Changing a minibinder's side chains against a glycerol-3-phosphate transport protein

A site that mixes charged, polar and oily side chains poses a chemical problem: a binder must cover the oily groups while compensating the others for the water they lose. The target here was the sn-glycerol-3-phosphate transport ATP-binding protein, possibly just one domain of it, and the binder was a helical miniprotein of 71 residues. All structures and binding effects below were computed, not measured.

Target sequence: MQLRLEGVAQQAGSQAYLYPMTLAPVPGAVTILLGATQAGKTSLMRVMAGLDRPSAGRVLVDGDDVTGMPVRERNVSMVYQQFINYPSLRVFDNIASPLRLRRKAAAGEIAARVRELAARLHIDHLLERYPAELSGGQQQRVALARALAKEAPLMLLDEPLVNLDYKLREELREELTQLFAHGDATVIYATTEPGEALLLGGHTAVLDAGELLQYGPTPQVFHYPDSLRVARAFNDPPMNLVEGRLAGGKVALPGAIEVPVSGVAAQDGPVTLGVRASALRLAGETGAVAVPGRVALAELSGSDTFVHADTAVGNLVAQFAGVLDLQLGAPVTLHLLPEQLYLFDADGRRIHAPRRPGGLAPEAPGGAATPAAAAGG

Starting binder: MRRRRFESKEELAAYILRELSRMMEAAPDDEDQADQLIFDFEEFIELAAAAEDPEELQRYAEEFERFLERR

Computed backbone of the complex, before any changes:
Amino acid sequence: MQLRLEGVAQQAGSQAYLYPMTLAPVPGAVTILLGATQAGKTSLMRVMAGLDRPSAGRVLVDGDDVTGMPVRERNVSMVYQQFINYPSLRVFDNIASPLRLRRKAAAGEIAARVRELAARLHIDHLLERYPAELSGGQQQRVALARALAKEAPLMLLDEPLVNLDYKLREELREELTQLFAHGDATVIYATTEPGEALLLGGHTAVLDAGELLQYGPTPQVFHYPDSLRVARAFNDPPMNLVEGRLAGGKVALPGAIEVPVSGVAAQDGPVTLGVRASALRLAGETGAVAVPGRVALAELSGSDTFVHADTAVGNLVAQFAGVLDLQLGAPVTLHLLPEQLYLFDADGRRIHAPRRPGGLAPEAPGGAATPAAAAGG
Amino acid sequence: MRRRRFESKEELAAYILRELSRMMEAAPDDEDQADQLIFDFEEFIELAAAAEDPEELQRYAEEFERFLERR
């Protein structure tokens, strides 16, 4: 199913919930809607589903204008943050319900599909129970299983794993990745978590304050953010952003620190320098720029140590493999690698990004546009 | 008041689900009818889940009650 939004906007009274955008998710693929709680993800999904008529623009399905078509005629499957199950039906029958009506399948085929989905979502031991006997996270997984069982050509998932503990979320993300890779549905997956965007693969649409900022293959959006706002959307850990001035092939930073930059086709002036936490080094390398500081916080997360250092350029966060024995207040020198830096102009538009092996060219900075051609899709 | 008022999506969903259960109990041994009732009610369950403010809740409740009157 090919979904296309053309010039879609949404306004209620004097308040805009969505500014005009054009978006065509790659058919049969997963598109992540990434943004904060008030970024417009739910408003956009409601328009996609036909729950709301847009204030401007139109919604197309396979070239047909479906703007204003009722939800039940849109053939969509939806999972909202606030899930609802059928309390008078056992879990088995909740999941089976869309299969019984849409298919002339034998009862054995339906039961096999229900058990498969339940096993993938770790609820197969609950099939004989009623929803009232389940935890909130278990009920959420029943609703998700029912939505998957519907096999609609468009699936809309609004933070479907948000009520689950961390370990279970990671396990289910892997199961969903496999399910979506082998399915034919166009999947729209809304999340505030950058980790879900990076893990689920496919394509990412970044939303902020009702604006579509960038859409493309997830690695491209992550590695080549069009703007500061897009770079900030990937906040695990956040990119370090430092205000400076570009002049004469160098970026001047606070504390009399200068960073040479090459291959930047931009006018001199105010810039924001970006560096990922994983690109900072403790050891000096040829061409590295030293930034002296003091340890403000060192925290272990997974197998990595995250060091927050107070420096002349501001607080920097660095990520290092393994456990480091760093004392609070101790001197630390972080090293900037010029080839690993991002630059953004005074308007927050990307003017430089690190080169990556494999030839992926950065897209030109700009607003929302028709999706770039998907790799192999 | 004859029209029901709902203060949350959970209240509206509970009302819709109680009406579904009542109608399913009226035809207990007809699986095709039970499946058709679930299909007919699904739109209203999804609307209830999607509601974001009191005016939306009331609008969806009214749509549901008109649907009940026409059955």
């Amino acid at each position: 199913m090919q979904l296309r939004l053309e010039g879609v906007a949404q306004q209620a009274g004097s308040q805009a919930y969505l500014y005009p955008m054009t978006l065509a998710p790659v058919p049969g693929a997963v598109t992540i809607l990434l943004g904060a709680t008030q970024a417009g993800k739910t408003s956009l999904m409601r328009v996609m589903a036909g729950l709301d008529r847009p204030s401007a623009g139109r919604v197309l399905v396979d070239g047909d204008d479906v703007t204003g078509m009722p939800v039940r005629e849109r053939n969509v499957s939806m999972v909202y943050q606030q899930f609802i199950n059928y309390p008078s039906l056992r879990v088995f029958d909740n999941i089976a319900s869309p299969l019984r009506l849409r298919r002339k399948a034998a009862a054995g085929e339906i039961a096999a599909r229900v058990r498969e989905l339940a096993a993938r979502l770790h609820i197969d031991h609950l099939l004989e129970r009623y929803p009232a006997e389940l935890s909130g996270g278990q009920q959420q997984r029943v609703a998700l299983a029912r939505a998957l069982a519907k096999e609609a050509p468009l699936m809309l998932l609004d933070e479907p794993l948000v009520n689950l503990d961390y370990k279970l979320r990671e396990e289910l993300r892997e199961e969903l990745t496999q399910l979506f890779a082998h399915g034919d549905a166009t999947v729209i997956y809304a999340t505030t978590e950058p980790g879900e965007a990076l893990l689920l693969g496919g394509h990412t649409a970044v939303l902020d304050a009702g604006e579509l900022l960038q859409y493309g293959p997830t690695p491209q959006v992550f590695h080549y953010p069009d703007s500061l706002r897009v770079a900030r959307a990937f906040n695990d850990p956040p990119m370090n952003l430092v205000e400076g001035r570009l002049a004469g092939g160098k970026v001047a930073l606070p504390g009399a620190i200068e960073v040479p930059v090459s291959g930047v086709a931009a006018q001199d002036g105010p810039v924001t320098l970006g560096v990922r936490a994983s690109a900072l080094r403790l050891a000096g390398e040829t061409g590295a720029v030293a930034v002296p500081g003091r340890v403000a916080l060192a925290e272990l997360s997974g197998s990595d140590t995250f060091v927050h250092a107070d420096t002349a350029v501001g607080n920097l966060v660095a990520q290092f493999a393994g456990v480091l024995d760093l004392q609070l207040g101790a001197p630390v020198t972080l090293h900037l690698l010029p080839e690993q830096l991002y630059l953004f102009d005074a308007d927050g538009r990307r003017i430089h990004a690190p080169r990556r092996p494999g030839g992926l060219a950065p897209e030109a900075p700009g607003g929302a546009a028709t999706p770039a051609a998907a790799a192999g899709g | 008041m004859r029209r029901r008022r709902f203060e949350s999506k959970e209240e509206l969903a509970a009302y819709i689900l109680r009406e579904l259960s009542r109608m399913m109990e009226a035809a207990p041994d007809d699986e095709d009818q039970a499946d058709q009732l679930i299909f007919d009610f699904e739109e209203f369950i999804e609307l209830a889940a999607a509601a974001e403010d009191p005016e939306e809740l009331q609008r969806y409740a009214e749509e549901f009650e008109r649907f009940l009157e026409r059955r």

Each variant was built on the best design so far, called the reference, and compared with it. Residues belong to the binder unless identified as the target's.

Variant 1. K9E/L17Y/A50V reversed a charge and introduced an aromatic ring in helix 1, and enlarged an alanine in helix 2. The starting design could not be placed reliably on the target, so the old residues had no known partners. The predicted effect on binding was unfavorable. The variant had no dependable placement either, leaving no contacts to explain the result, and the start remained the reference.

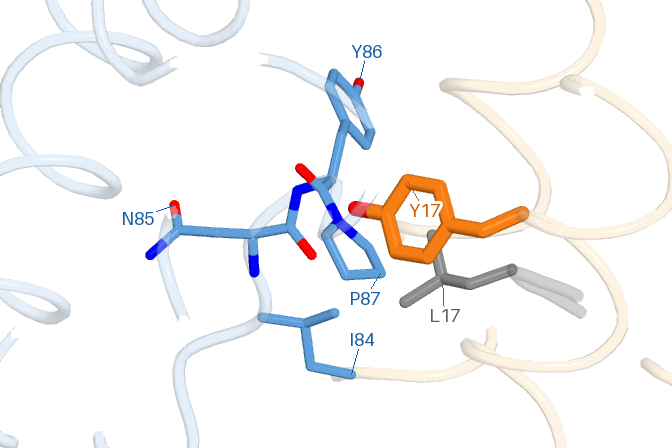
L17Y is shown with the target's I84, N85, Y86 and P87; in all close-ups the old side chain is gray, the new one orange and the target's residues blue. Dashes in these pictures mark polar contacts in a single prediction; the description keeps to bonds found in a majority of the models.

Variant 2. Q36F/I45M/A49V altered three helix 2 residues, again with no known partners. Against the target, this variant was predicted to perform worse than the reference. Its position stayed uncertain despite the added hydrophobic surface, and the changes were dropped.

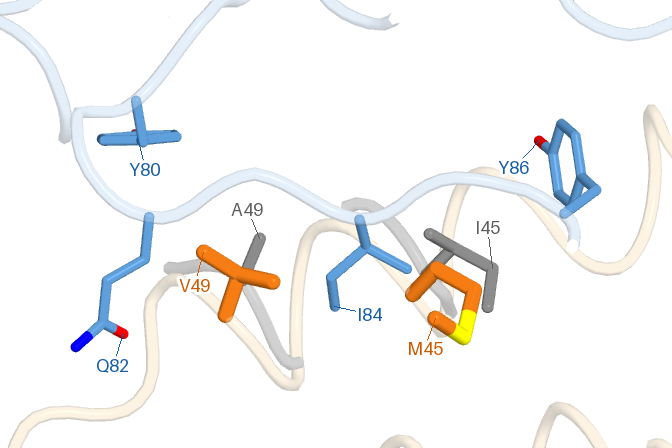
A49V and I45M are shown with the target's Y80, Q82, I84 and Y86.

Variant 3. S21H/E42M/E43D enlarged a serine in helix 1, and removed one acid and shortened another in helix 2. None of the three had an established contact. Engagement with the target was predicted to fade. With the binding mode still unresolved, no cause could be assigned, and the reference stood.

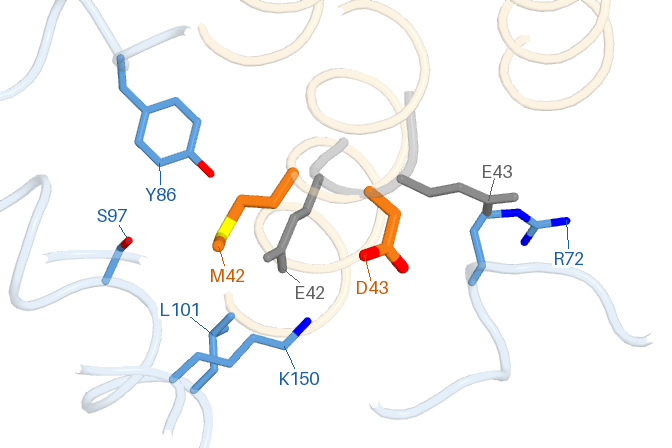
E42M and E43D are shown with the target's R72, Y86, S97, L101 and K150.

Variant 4. S21A/A51R/Y60Q removed a hydroxyl from helix 1, put a positive charge in the loop after helix 2 and took a ring out of helix 3. The old residues' partners were likewise unknown. The variant was expected to bind less strongly than the reference. It yielded no trustworthy complex to interpret and was set aside.

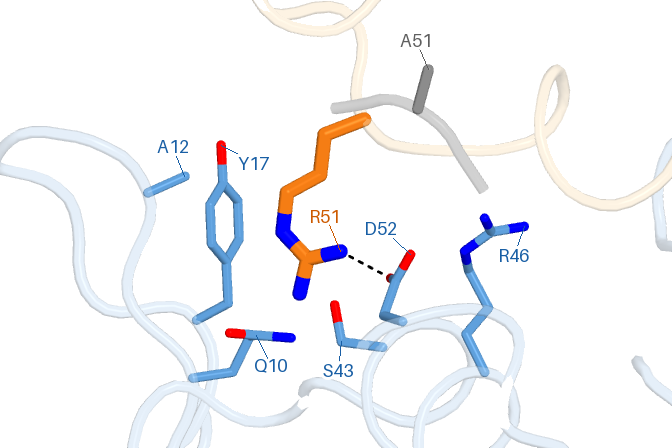
A51R is shown with the target's Q10, A12, Y17, S43, R46 and D52, with the old binder laid onto the new pose.

Variant 5. A34I/E46W/A50S replaced two alanines and an acid in helix 2, none with a known partner. The computed outcome was strongly positive for binding, and this variant became the reference. A defined interface appeared, with W46 lying against the target's L51, V71, V76, S77, M78 and Y80. S50 hydrogen-bonded to the target's R46, including through a backbone group, and rested against the target's Y80, while I34 made no lasting contact. The broad indole probably anchored the helix on a largely hydrophobic patch ill suited to glutamate, with serine satisfying its polar edge. Because the changes came together, their shares could not be separated.

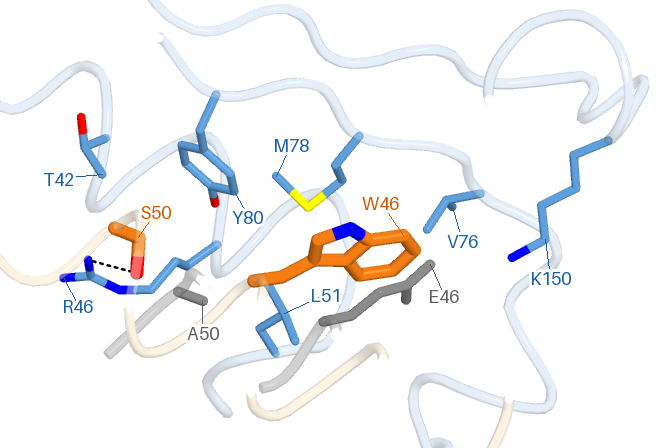
E46W and A50S are shown with the target's T42, R46, L51, V76, M78, Y80 and K150.

Variant 6. L17M/E55Q/Y60K involved helices 1 and 3. L17 had touched the target's I84, Y86 and P87, Y60 had hydrogen-bonded to the target's R46 and D52, and E55 had no regular partner. With these changes, engagement was predicted to be impaired, so they were not kept. M17 no longer reached the target's P87. K60 formed a salt bridge with the target's D52 but brought a positive charge near the target's R46, to which S50 lost its backbone hydrogen bond. E56 also came close to the target's like-charged D52. A neutral hydroxyl may suit a spot between opposite charges better than lysine, which attracts one and repels the other.

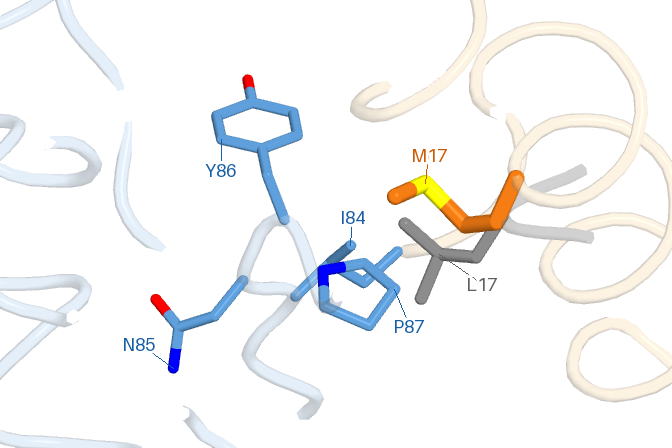
L17M is shown with the target's I84, N85, Y86 and P87.

Variant 7. E10T/I34V/F39Y changed one residue in helix 1 and two in helix 2. E10 had rested on the target's Q82 and F39 on the target's R72 and L101, while I34 had no consistent contact. The predicted effect on binding was about nil, and the reference stayed. T10 added a hydrogen bond to the target's Q82, V34 grazed the target's L89, and Y39 kept its packing while bonding to the backbone of the target's R72. Such bonds may gain little when they merely replace bonds to water.

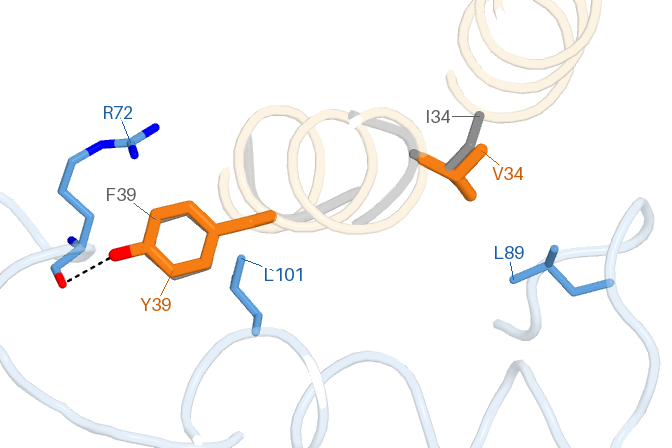
F39Y and I34V are shown with the target's R72, L89 and L101.

Variant 8. E43R/A49V lay in helix 2, where E43 had touched the target's V71 and formed a salt bridge with the target's R72, and A49 had met the target's Y80. This variant was predicted to perform on par with the reference and was not adopted. R43 kept the packing but lost the bridge. V49 additionally reached the target's I84, while W46 slipped off the target's S77. Small gains and losses may have cancelled.

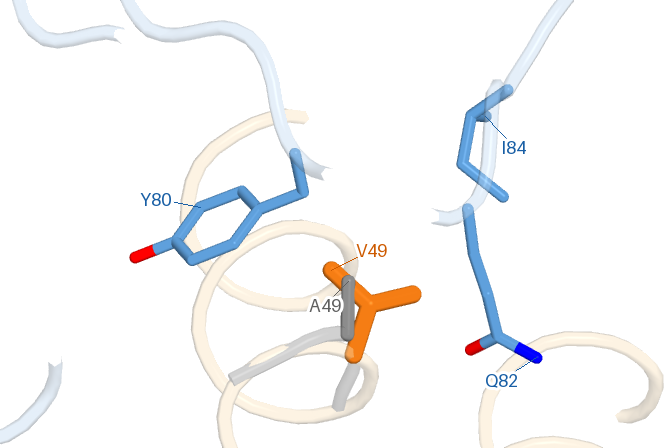
A49V is shown with the target's Y80, Q82 and I84.

Variant 9. L47R/E52L/F64Y spanned helix 2, the following loop and helix 3. L47 had leaned on the target's L51 and E52 on the target's T42, while F64 had no steady partner. Engagement was predicted to intensify, making this the new reference. R47 kept the packing and hydrogen-bonded to the backbone of the target's L51. L52 covered the target's Y17 as well as T42, and Y64 stayed clear of the interface. W46 and A49 gained backbone hydrogen bonds to the target's Y80 and Q82, respectively, though helix 1 lost some packing. Arginine's long stem and polar tip, together with leucine's fit against a ring, plausibly seated this end of helix 2 better.

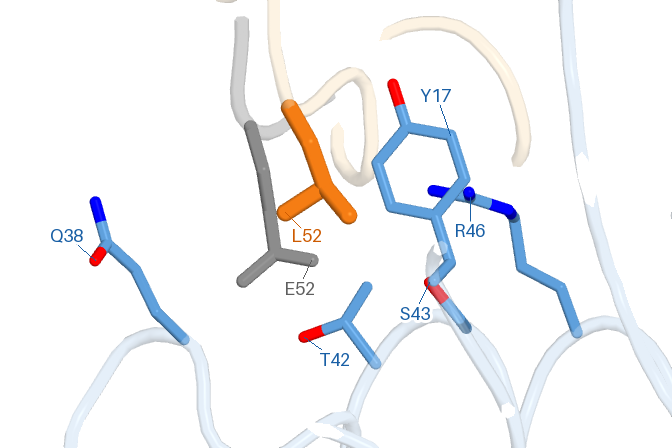
E52L is shown with the target's Y17, Q38, T42, S43 and R46.

Variant 10. M24F/I45A/A51L altered helix 1, helix 2 and the loop. M24 had contacted the target's L89 and I45 the target's I84, while A51 only brushed the target's R46. The variant was expected to bind far less strongly than the reference and was discarded. It could no longer be placed reliably, so any explanation was tentative. Shortening I45 may have removed hydrophobic support, or the larger F24 and L51 of the binder may have crowded their surroundings.

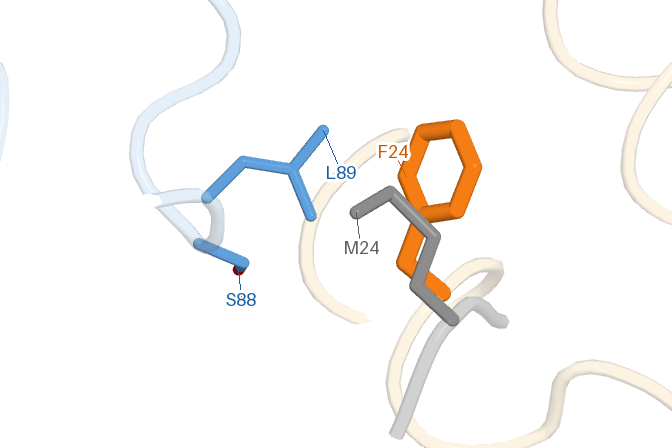
M24F is shown with the target's S88 and L89, with the variant laid onto the earlier design's pose.

Variant 11. I38A/W46F/S50Q all fell in helix 2. I38 had lain against the target's Y86, W46 had covered the patch around the target's M78, and S50 had bonded to the target's R46. The computed outcome was strongly negative for binding, and the reference was retained. F46 touched the target's M78, Y80 and I84 but no longer its L51, V71, V76 or S77. Q50 kept only the backbone bond of the hydrogen bonds to the target's R46, and A38 still met the target's Y86. Elsewhere, E42 lost its salt bridge to the target's K150. The smaller ring probably covered too little of the patch, though the other changes may have contributed.

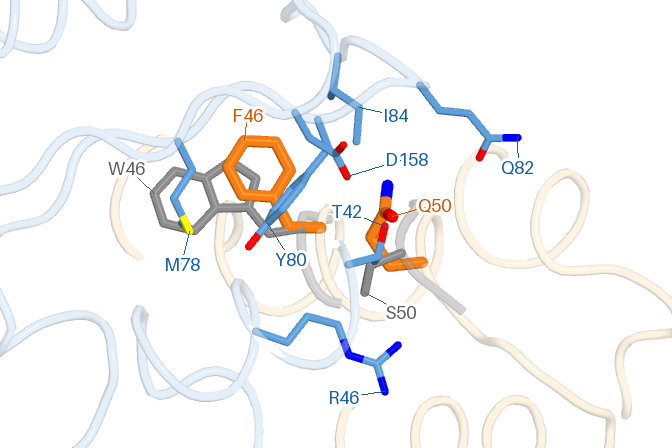
W46F and S50Q are shown with the target's T42, R46, M78, Y80, Q82, I84 and D158.

Variant 12. E10H/E43R replaced two acids. In this reference, E10 had only skimmed the target's Q82, and E43 had touched the target's V71. On taking these changes, the binder was predicted to engage the target less well, so neither was kept. H10 packed against the target's Q82, but A49 lost its backbone bond to that residue, and R43 sat near the target's R72. Repulsion between the arginines may have contributed, but E43R had also appeared in the neutral variant 8, so it could not be blamed alone.

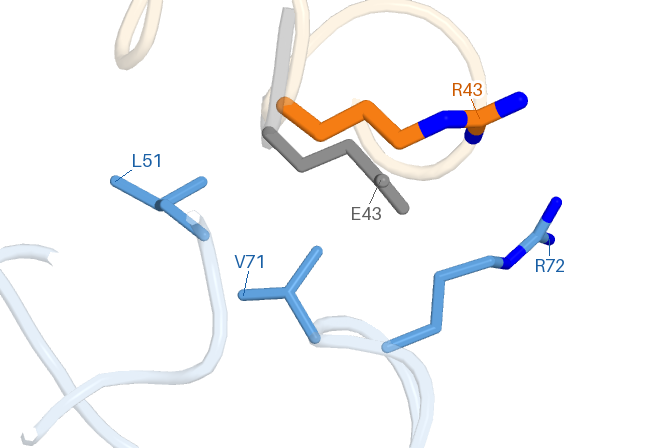
E43R is shown with the target's L51, V71 and R72.

Variant 13. A13I/E31M put hydrophobic side chains in helices 1 and 2. A13 had no lasting contact, while E31 had formed a salt bridge with the target's R100 but also sat near the target's negatively charged D93. The predicted effect on binding was favorable, and the variant became the reference. I13 reached the target's Q82 and I84, and M31 lay against the target's D93, giving up both the bridge and the repulsion. E10 gained a hydrogen bond to the target's Q82 as A49 lost one, and D53 and E56 left the target's Y17. Added packing, relief of the charge conflict, or both could explain the gain.

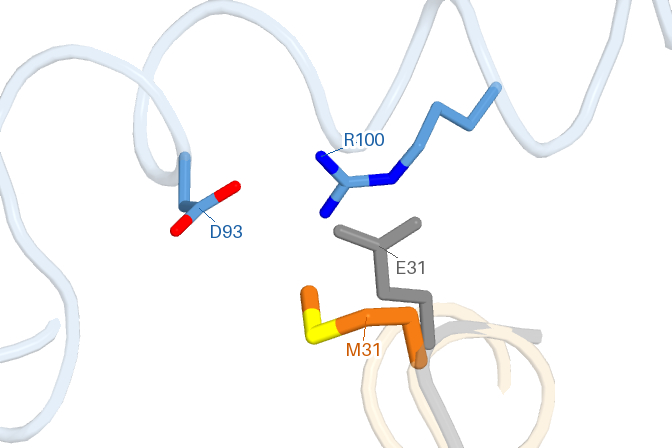
E31M is shown with the target's D93 and R100.

Variant 14. K9Q/E10Q/R47K changed helices 1 and 2. K9 had grazed the target's Q82 and E10 had hydrogen-bonded to it. R47 had packed on the target's L51, bonded to its backbone and formed a salt bridge with the target's D52. The variant was predicted to perform about as well as the reference, which stayed. Q9 took over the bond to the target's Q82, while K47 kept only the packing. New hydrogen bonds from A49 to the target's Q82 and from D53 to the target's Y17 may have offset the losses.

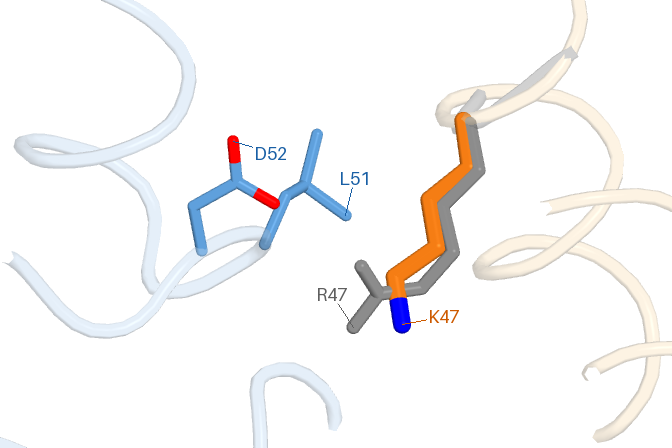
R47K is shown with the target's L51 and D52.

The best design overall was variant 13, carrying A13I/E31M/A34I/E46W/L47R/A50S/E52L/F64Y. It had a confidently modelled interface and was predicted to bind far better than the start.

Final binder: MRRRRFESKEELIAYILRELSRMMEAAPDDMDQIDQLIFDFEEFIWRAASALDPEELQRYAEEYERFLERR

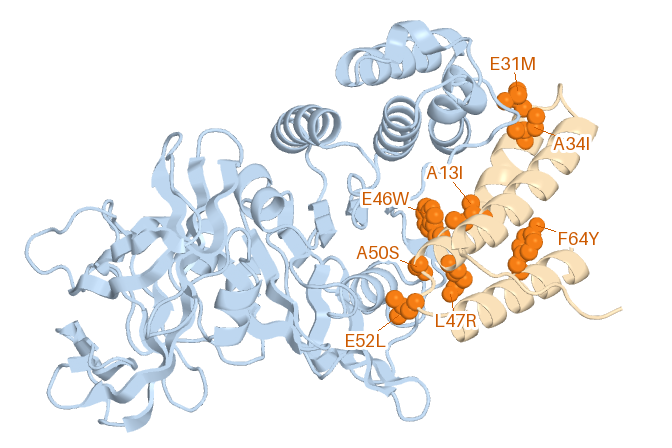
The whole final complex is shown with the target pale blue, the binder pale orange and the side chains that differ from the start as orange spheres.

The predictions favored an interface centered on helix 2, with a large aromatic, W46, on the target's L51, V71, V76, M78 and Y80, and a small polar S50 beside the target's R46. Hydrophobic side chains at binder positions 13, 17, 20, 38 and 45 covered the target's I84 to P87 loop, with M24 on the target's L89 and L52 on the target's Y17. Around them, the acids D35, D40, E42 and E56 paired with the target's R100, R72, K150 and R46, respectively, though not all were tested. Position 47 accepted either arginine or lysine, and neutral residues seemed preferable at 31 and 60, each of which faced both kinds of charge.

The predictions argued against shrinking W46 or I45, enlarging S50 and placing like charges together, and extra hydrogen bonds did not reliably help. Since every variant combined changes, these preferences were inferred from groups of changes and remained untested by experiment.